The surface this nanobody comes to cover in the models is a patch of strands and neighbouring loops on an acyl-CoA thioesterase from Planctomycetota. Nothing here is measured for binding: every structure and outcome comes from a prediction model.

Target sequence: MGVVHHTVYPVWFEMGRTELLRSTGRNYRDLEAQGILLAVVRLEARYRAPARYDDLVTLRTTLRSAGHVKIEHDYELRRGDEVLAIGSTTLACLDREGRARPIPEGLFDSTTNPQPIHTARR

Starting nanobody: QVQLVESGGGLVQAGGSLRLSCVVSGSISSISVLGWYRQAPGKQRELVAAINSDGSSLYVDSVKGRFTISKDNAKKTVYLQMNSLKPEDTADYFCNLLDYGRGILDVWGQGTQVTVSS

Folding the sequences together gives this model.
């Protein structure tokens, strides 16, 4: 068949938002060590065209909004000019006991950086 | 499976009070967060208040001192007491459940409209 399994897209979305956070000088491991947990509470994906093994694809990850306790990202997967998939995630900010807590000030400030992320398919 | 049904919305004059109710039907775990969100026309849905399974609560600054979230575990109902209402509180109000004991379940009600006239 030569097409990428659709179960890979959530992994690519996670890589995209991880890289977006890293571009601000932060990472999820450090947040977790501080007792700040970001859990995916909603994931949506819409498939437009199949990605194939060895395709060179680009994932654009955008911070759509950062509320008081929830964070939303949008994702767009392309092969050149062709959109292969779009998606979104909602993360909830929790403490170690699973209680909702405020997102730390400055973690996702008003300077949102949508970044193209070049991701090779394996 | 799990459904949230809000009630208690309506038209009220500025300075008045309303109490919203949200009944949770179906199975939920003891590890959950219930919350109230609101959405004014043309705006994004925003948190108003949340209450954790241990009863601790969280409020956004714009409603602190005016709104109180509470729950009745026996009736599986969460309440939002809204006092000193202002026209900017006008919105559709939505109940939300996050249920971690059942594998992170994010459920929304259909909403109840609150209109505060000046």
């Amino acid at each position: 068949m030569g097409v990428v399994h659709h179960t890979v897209y959530p992994v690519w979305f996670e890589m995209g938002r991880t890289e977006l956070l890293r571009s601000t000088g932060r990472n999820y491991r450090d947040l977790e060590a501080q007792g700040i947990l970001l859990a995916v509470v909603r994931l949506e994906a819409r498939y437009r065209a199949p990605a194939r093994y060895d395709d060179l694809v680009t994932l654009r990850t955008t911070l759509r909004s950062a509320g008081h306790v929830k964070i939303e990202h949008d994702y767009e997967l392309r092969r050149g000019d062709e959109v292969l998939a779009i998606g979104s995630t909602t993360l909830a900010c929790l403490d170690r006991e699973g209680r909702a807590r405020p997102i730390p000030e400055g973690l996702f400030d008003s300077t949102t950086n949508p970044q193209p992320i070049h991701t090779a398919r394996r | 499976q799990v459904q949230l049904v809000e009630s208690g919305g309506g038209l009220v004059q500025a300075g008045g009070s309303l109490r919203l109710s949200c009944v949770v039907s179906g199975s939920i775990s003891s590890i959950s967060v219930l919350g109230w969100y609101r959405q004014a026309p043309g705006k994004q849905r925003e948190l108003v208040a949340a209450i954790n399974s241990d009863g601790s609560s969280l409020y956004v600054d714009s409603v602190k001192g005016r709104f109180t979230i509470s729950k009745d575990n026996a009736k599986k109902t969460v309440y939002l007491q809204m006092n000193s209402l202002k026209p900017e509180d006008t919105a559709d109000y939505f109940c939300n459940l996050l249920d971690y004991g059942r594998g992170i379940l994010d459920v929304w009600g259909q909403g109840t409209q609150v209109t505060v006239s000046s």

The target's strands offer nonpolar side chains such as Val41 and Ala92 alongside the positive Arg42 and Lys70, while its loops supply His68, Val69 and the stretch from Gly98 to Pro102. Numbering runs sequentially along each chain, without an antibody scheme. Each step changes the running best, beginning with the starting nanobody, which the model cannot place reliably.

## Step 1: Position 100

What does Tyr100Asn do in the binder's CDR3 loop?

Result: The variant is superior by the score and becomes the running best. A pose emerges in which Asn100 hydrogen-bonds to the backbone of target Gly98. A small amide may fit here more easily than a bulky ring.

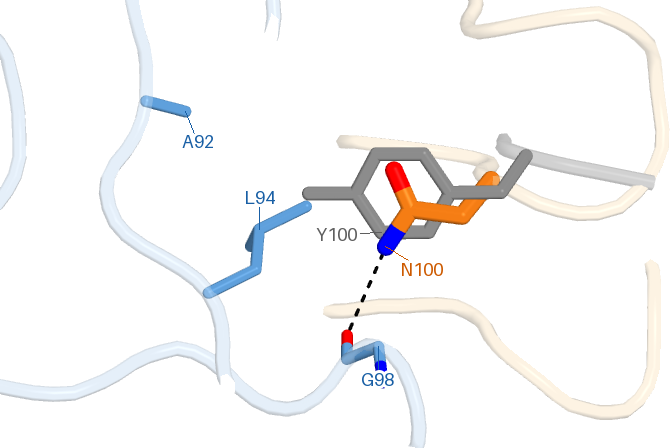
Tyr100Asn near target Ala92, Leu94 and Gly98, with the old side chain gray, the new one orange and target residues blue. Only one of the repeated predictions is pictured each time, with dashes for its possible hydrogen bonds; the description keeps to bonds found in a majority of the models.

## Step 2: Position 96

How does Asn96Ser, at the base of CDR3, fare?

Result: It is far inferior by the score and is dropped. Asn96 hydrogen-bonds to target Lys70, whereas serine leaves no reliable pose, perhaps because it is too short to reach.

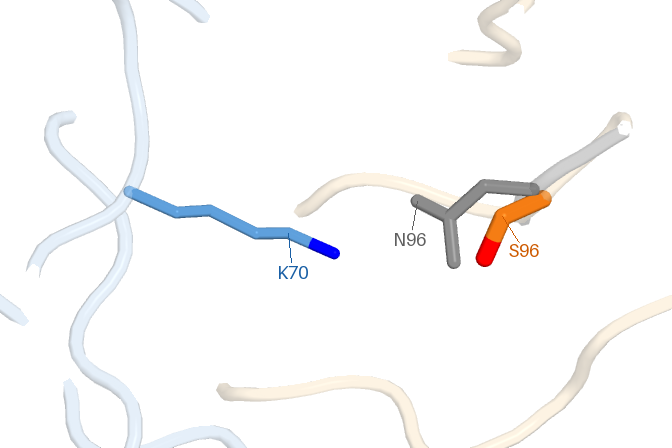
Asn96Ser overlaid on the earlier pose, with target Lys70.

## Step 3: Position 55

Does Gly55Glu in CDR2 make a difference?

Result: The score is essentially unchanged, and glycine stays. Neither residue makes lasting contact with the target, though neighbouring Asp54 stops packing against target Arg99.

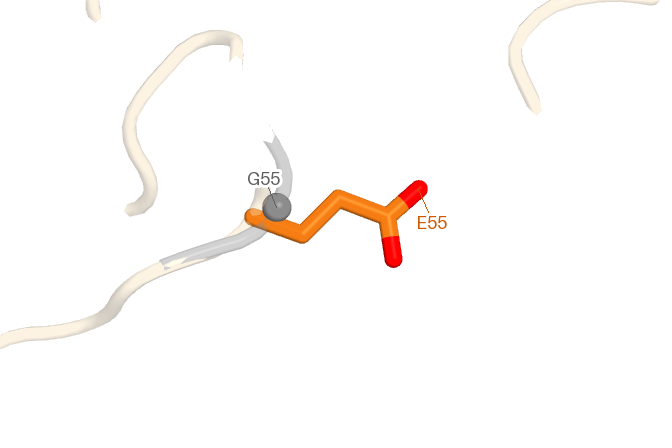
Gly55Glu, with no target residue close enough to draw.

## Step 4: Positions 33, 57, 98 and 105

What comes of combining Val33Ile in CDR1, Ser57Ala in CDR2, and Leu98Met and Leu105Met in CDR3?

Result: This design is superior by the score, and all four changes carry forward. Ile33 rests against target Ala100, as valine does. Flexible Met98 lies against target Lys70 and Ala92, where leucine meets target Val41. Met105 newly grazes that valine, while position 57 stays out of contact.

Elsewhere, binder Leu47 and Leu58 pick up target Val69 and His68, respectively, while Asp54's packing on target Arg99 and Asn100's hydrogen bond disappear. Broader nonpolar contact may explain the gain, but this step cannot credit any one change.

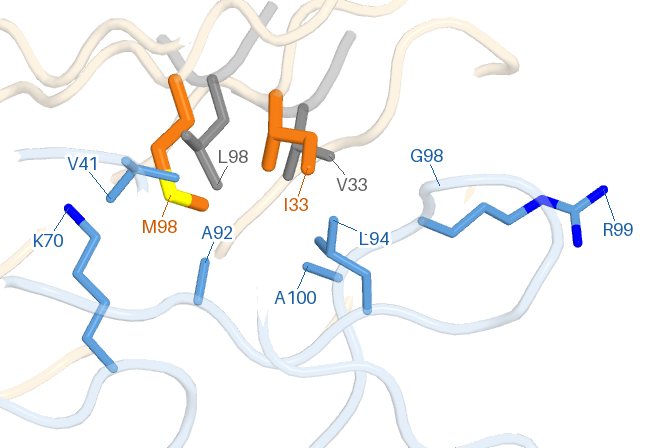
Leu98Met and Val33Ile among target residues including Val41, Lys70, Ala92 and Ala100.

## Step 5: Position 52

What happens with Asn52Leu in CDR2?

Result: By the score it is far inferior, so asparagine remains. Asn52 sits against target Arg99 and hydrogen-bonds to the backbone of target Ala100. Leucine is similar in size but cannot make that bond, a likely reason the pose becomes uncertain.

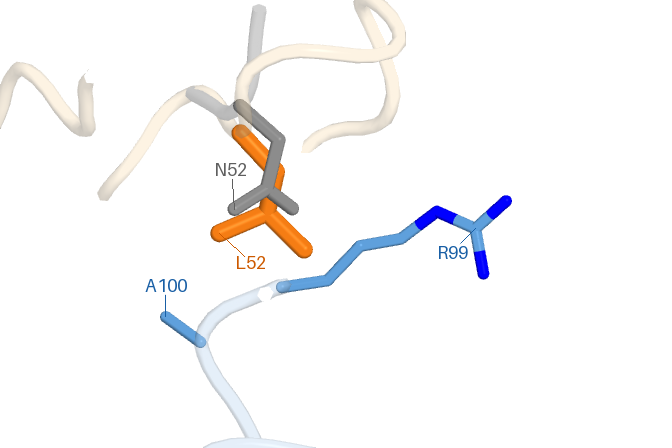
Asn52Leu overlaid on the earlier pose, with target Arg99 and Ala100.

## Step 6: Position 54

Where does Asp54Ser in CDR2 leave the design?

Result: The design ends up far inferior by the score and is set aside. Asp54 forms a salt bridge with target Arg99. Short, neutral serine cannot replace it, and no dependable pose remains.

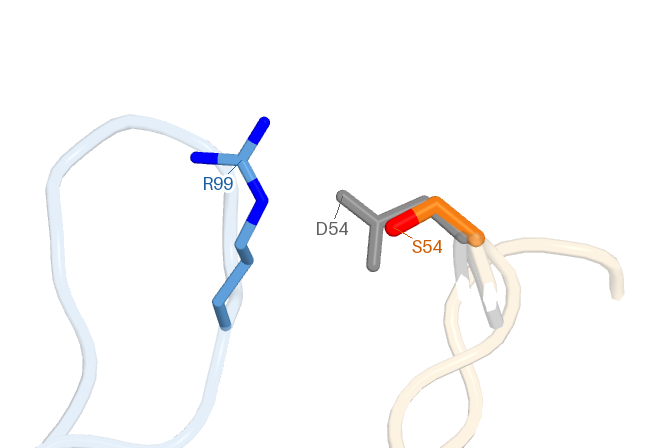
Asp54Ser overlaid on the earlier pose, with target Arg99.

## Step 7: Position 96

How does Asn96Asp in CDR3 compare?

Result: The two are about level by the score, and asparagine is kept. The hydrogen bond to target Lys70 becomes a salt bridge, while binder Asp106 loses a backbone hydrogen bond to target Arg42. Taken with the serine variant, this suggests that reaching the lysine matters more here than charge.

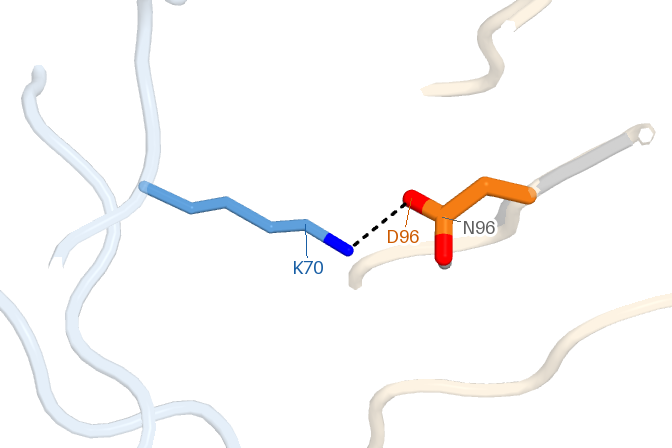
Asn96Asp beside target Lys70.

## Step 8: Position 106

What is the effect of Asp106Leu in CDR3?

Result: The variant is far inferior by the score and goes no further. Asp106 packs against target Val41 and Arg42, has a backbone hydrogen bond with that arginine, and forms salt bridges with both it and target Lys70. Leucine cannot pair with either charge, which probably explains why the model no longer settles on a pose.

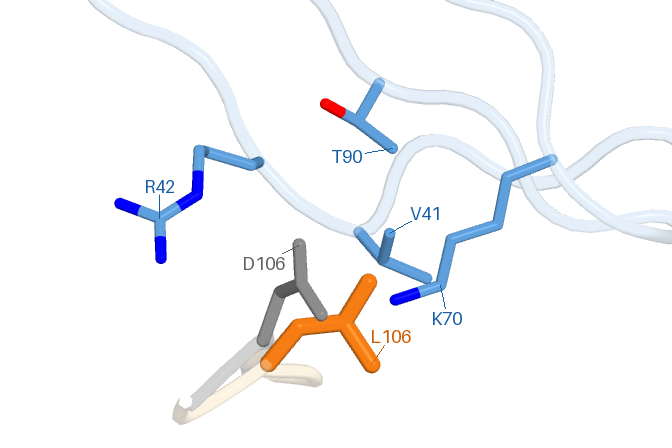
Asp106Leu overlaid on the earlier pose, with target Val41, Arg42, Lys70 and Thr90.

## Step 9: Position 103

What does Gly103Arg bring to CDR3?

Result: It yields a design superior by the score, the new running best. Neither residue touches the target steadily. Binder Asn100 gains contact with target Ala39, Leu58 leaves target His68, and Asp106 loses its hydrogen bond and salt bridge to target Arg42. These contacts do not explain the gain, though replacing flexible glycine might steady the loop.

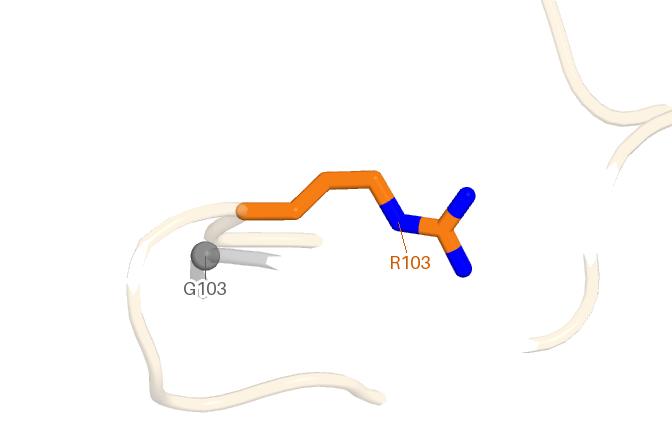
Gly103Arg, with no target residue near enough to show.

## Step 10: Position 33

What follows from Ile33Val, which restores the original CDR1 residue?

Result: The reversal is far inferior by the score, and isoleucine stays. Ile33 packs against target Ala100, and with valine the pose is unresolved. Valine makes that contact in an earlier design, so the extra carbon seems important in the present setting specifically.

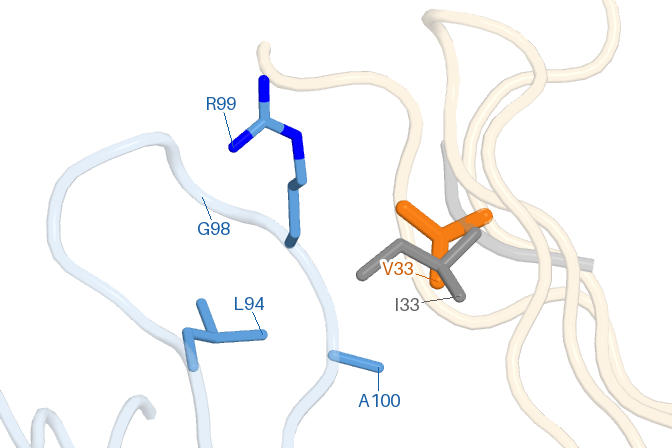
Ile33Val overlaid on the earlier pose, with target Leu94, Gly98, Arg99 and Ala100.

## Step 11: Position 54

How does the design respond to Asp54Asn in CDR2?

Result: Far inferior by the score, this variant is discarded. Asparagine keeps aspartate's shape but cannot form the salt bridge with target Arg99, and the model cannot place the binder. With serine also failing, negative charge looks like the requirement.

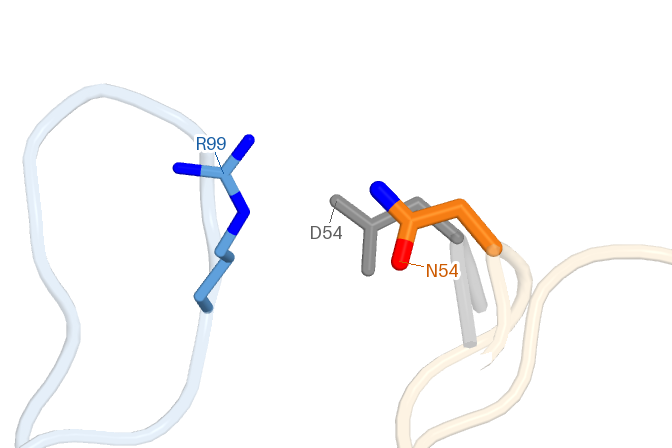
Asp54Asn overlaid on the earlier pose, with target Arg99.

## Step 12: Position 58

What about Leu58Thr, at the edge of CDR2?

Result: The score rates it far inferior, so leucine is retained. Leu58 lies across target Ala100, Arg101 and Pro102. Smaller, more polar threonine probably covers that stretch poorly, and it gives no trustworthy pose.

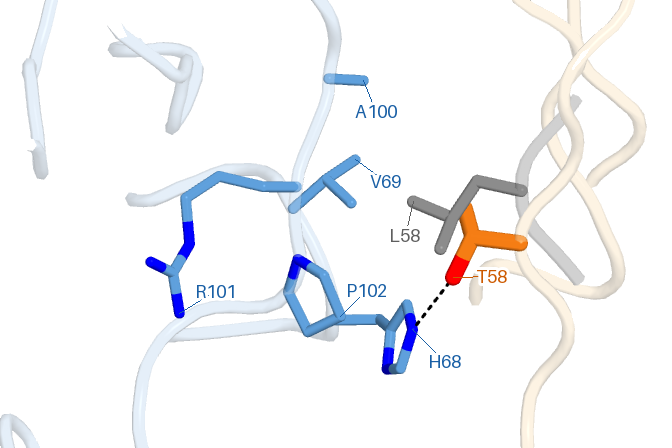
Leu58Thr near target His68, Val69, Ala100, Arg101 and Pro102.

## Step 13: Position 99

How does Asp99Leu in CDR3 turn out?

Result: It proves far inferior by the score and is not adopted. Asp99 only brushes target Val40 and Val41, yet leucine leaves the placement uncertain. Such light contact does not explain the loss; aspartate may support the loop's shape.

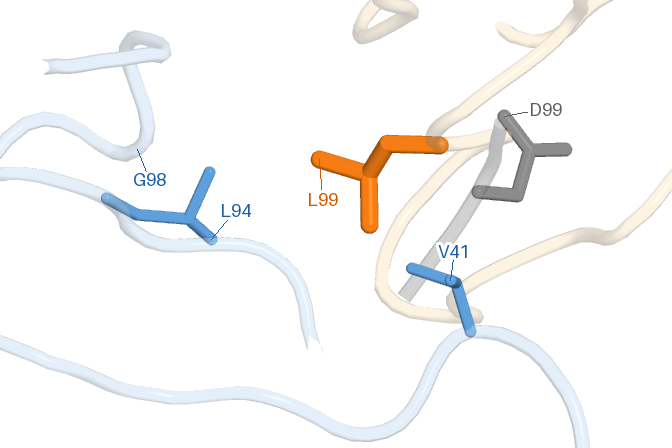
Asp99Leu overlaid on the earlier pose, with target Val41, Leu94 and Gly98.

## Step 14: Positions 33, 100, 104 and 106

What do Ile33Val in CDR1 and Asn100Tyr, Ile104Ser and Asp106Thr in CDR3 do together?

Result: The combination is far inferior by the score, and none of it is kept. In the running best, Ile33 meets target Ala100, Asn100 meets target Ala39, and Ile104 covers target Val40 and Val41. Asp106 packs on target Val41, shares a backbone hydrogen bond with it, and forms a salt bridge with target Lys70. The variant has no clear pose. Ile33Val alone is enough for that, so the other changes cannot be judged here.

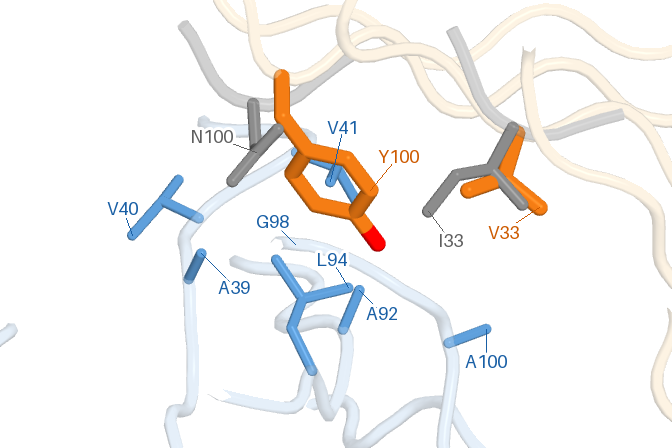
Asn100Tyr and Ile33Val overlaid on the earlier pose, with target residues including Ala39, Val41 and Ala100.

## Step 15: Position 58

What does Leu58Pro do in CDR2?

Result: Proline is far inferior by the score and is rejected. Leucine's packing along target Ala100 to Pro102 gives way to an uncertain pose. Like threonine, proline probably lacks the reach, and it may also distort the backbone.

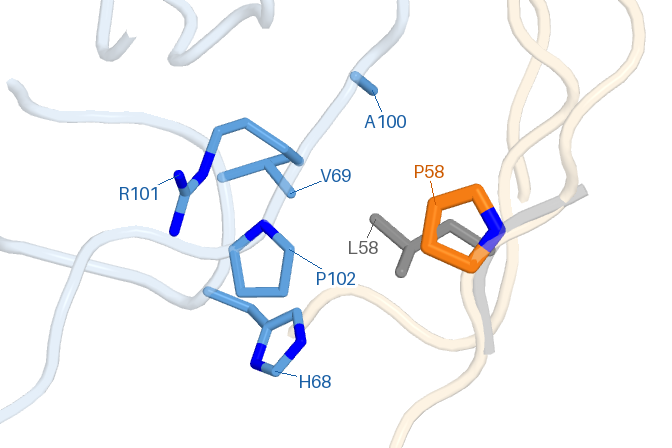
Leu58Pro overlaid on the earlier pose, with target His68, Val69 and Ala100 to Pro102.

## Step 16: Position 106

How does Asp106Ser in CDR3 perform?

Result: The running best stands, as serine is far inferior by the score. Serine could in principle keep the backbone hydrogen bond to target Val41, but not the salt bridge to target Lys70, and no firm pose emerges. Polarity alone seems insufficient.

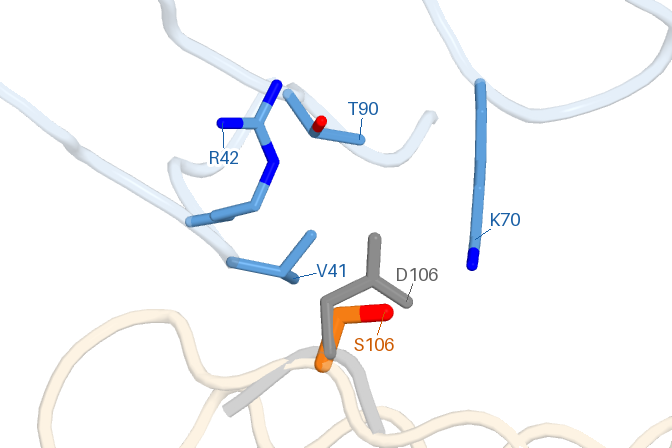
Asp106Ser overlaid on the earlier pose, with target Val41, Arg42, Lys70 and Thr90.

## Step 17: Position 56

What comes of Ser56Tyr in CDR2?

Result: This change is far inferior by the score, and serine stays. Ser56 merely grazes target Arg99, yet tyrosine leaves the binder without a reliable placement. The ring might crowd the loop, though the contacts do not settle the cause.

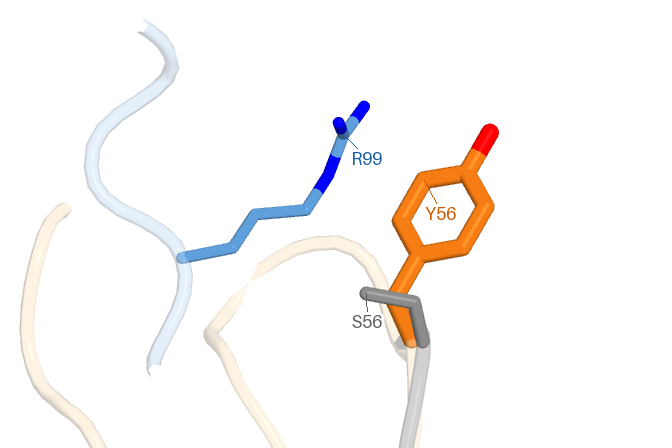
Ser56Tyr overlaid on the earlier pose, with target Arg99.

## Step 18: Position 106

What does Asp106Thr in CDR3 do on its own?

Result: By the score, threonine is far inferior, and aspartate remains. The contacts with target Val41 and Lys70 give way to an unresolved pose. Leucine, serine and threonine all lack negative charge, which points to the salt bridge as what matters.

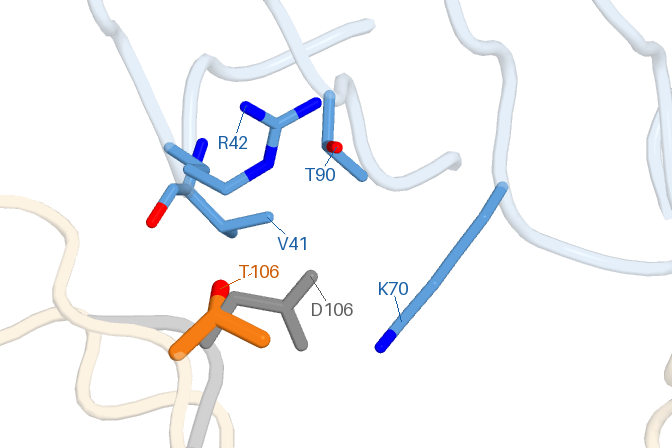
Asp106Thr overlaid on the earlier pose, with target Val41, Arg42, Lys70 and Thr90.

## Step 19: Position 56

How does Ser56Thr in CDR2 compare?

Result: It comes out far inferior by the score and is left behind. Threonine keeps the hydroxyl and adds only a methyl group, yet the pose becomes unreliable. Serine's faint contact with target Arg99 does not explain this, but both replacements are larger, so room may be limited.

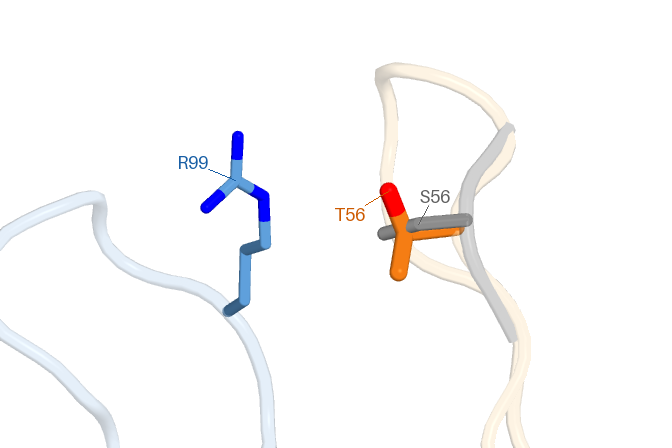
Ser56Thr overlaid on the earlier pose, with target Arg99.

## The overall best

The design from step 9 is the overall best, carrying Val33Ile, Ser57Ala, Leu98Met, Tyr100Asn, Gly103Arg and Leu105Met. It is far superior to the start by the score, and its predicted interface is moderately confident.

Final nanobody: QVQLVESGGGLVQAGGSLRLSCVVSGSISSISILGWYRQAPGKQRELVAAINSDGSALYVDSVKGRFTISKDNAKKTVYLQMNSLKPEDTADYFCNLMDNGRRIMDVWGQGTQVTVSS

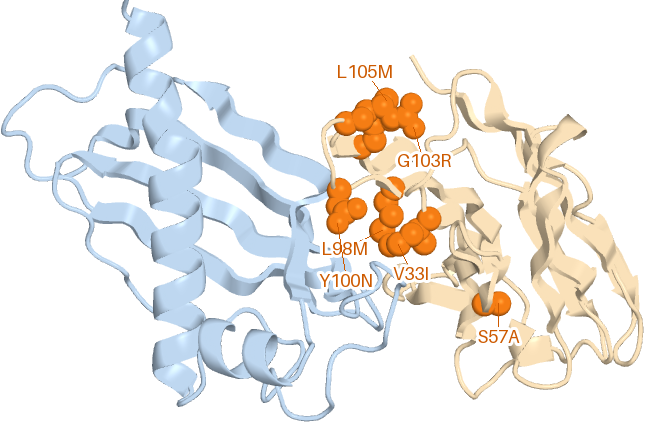
The whole final complex, with the target pale blue, the binder pale orange and side chains that differ from the start as orange spheres.

## What this target wants

The predictions favor two negative anchors: binder Asp54 against target Arg99, and Asp106 against target Lys70. They also favor asparagine at 52 for the backbone of target Ala100, and asparagine or aspartate at 96 to reach target Lys70.

Around these, they favor sizeable nonpolar side chains, with Ile33 on target Ala100 and Leu58 along target Ala100 to Pro102. Met98 and Ile104 cover the strand surface around target Val41, to which Met105 and Asp106 make backbone hydrogen bonds. Framework Tyr37 meets target Lys70, and Leu47 and Val60 meet the target's His68 loop. The side chains at 98, 104, 105 and these framework positions are never tested singly.

The predictions also prefer Asn100 to tyrosine and Arg103 to glycine. They weigh against neutralizing either anchor, shortening the side chains at 33, 58 or 96, putting leucine at 52 or 99, and enlarging Ser56.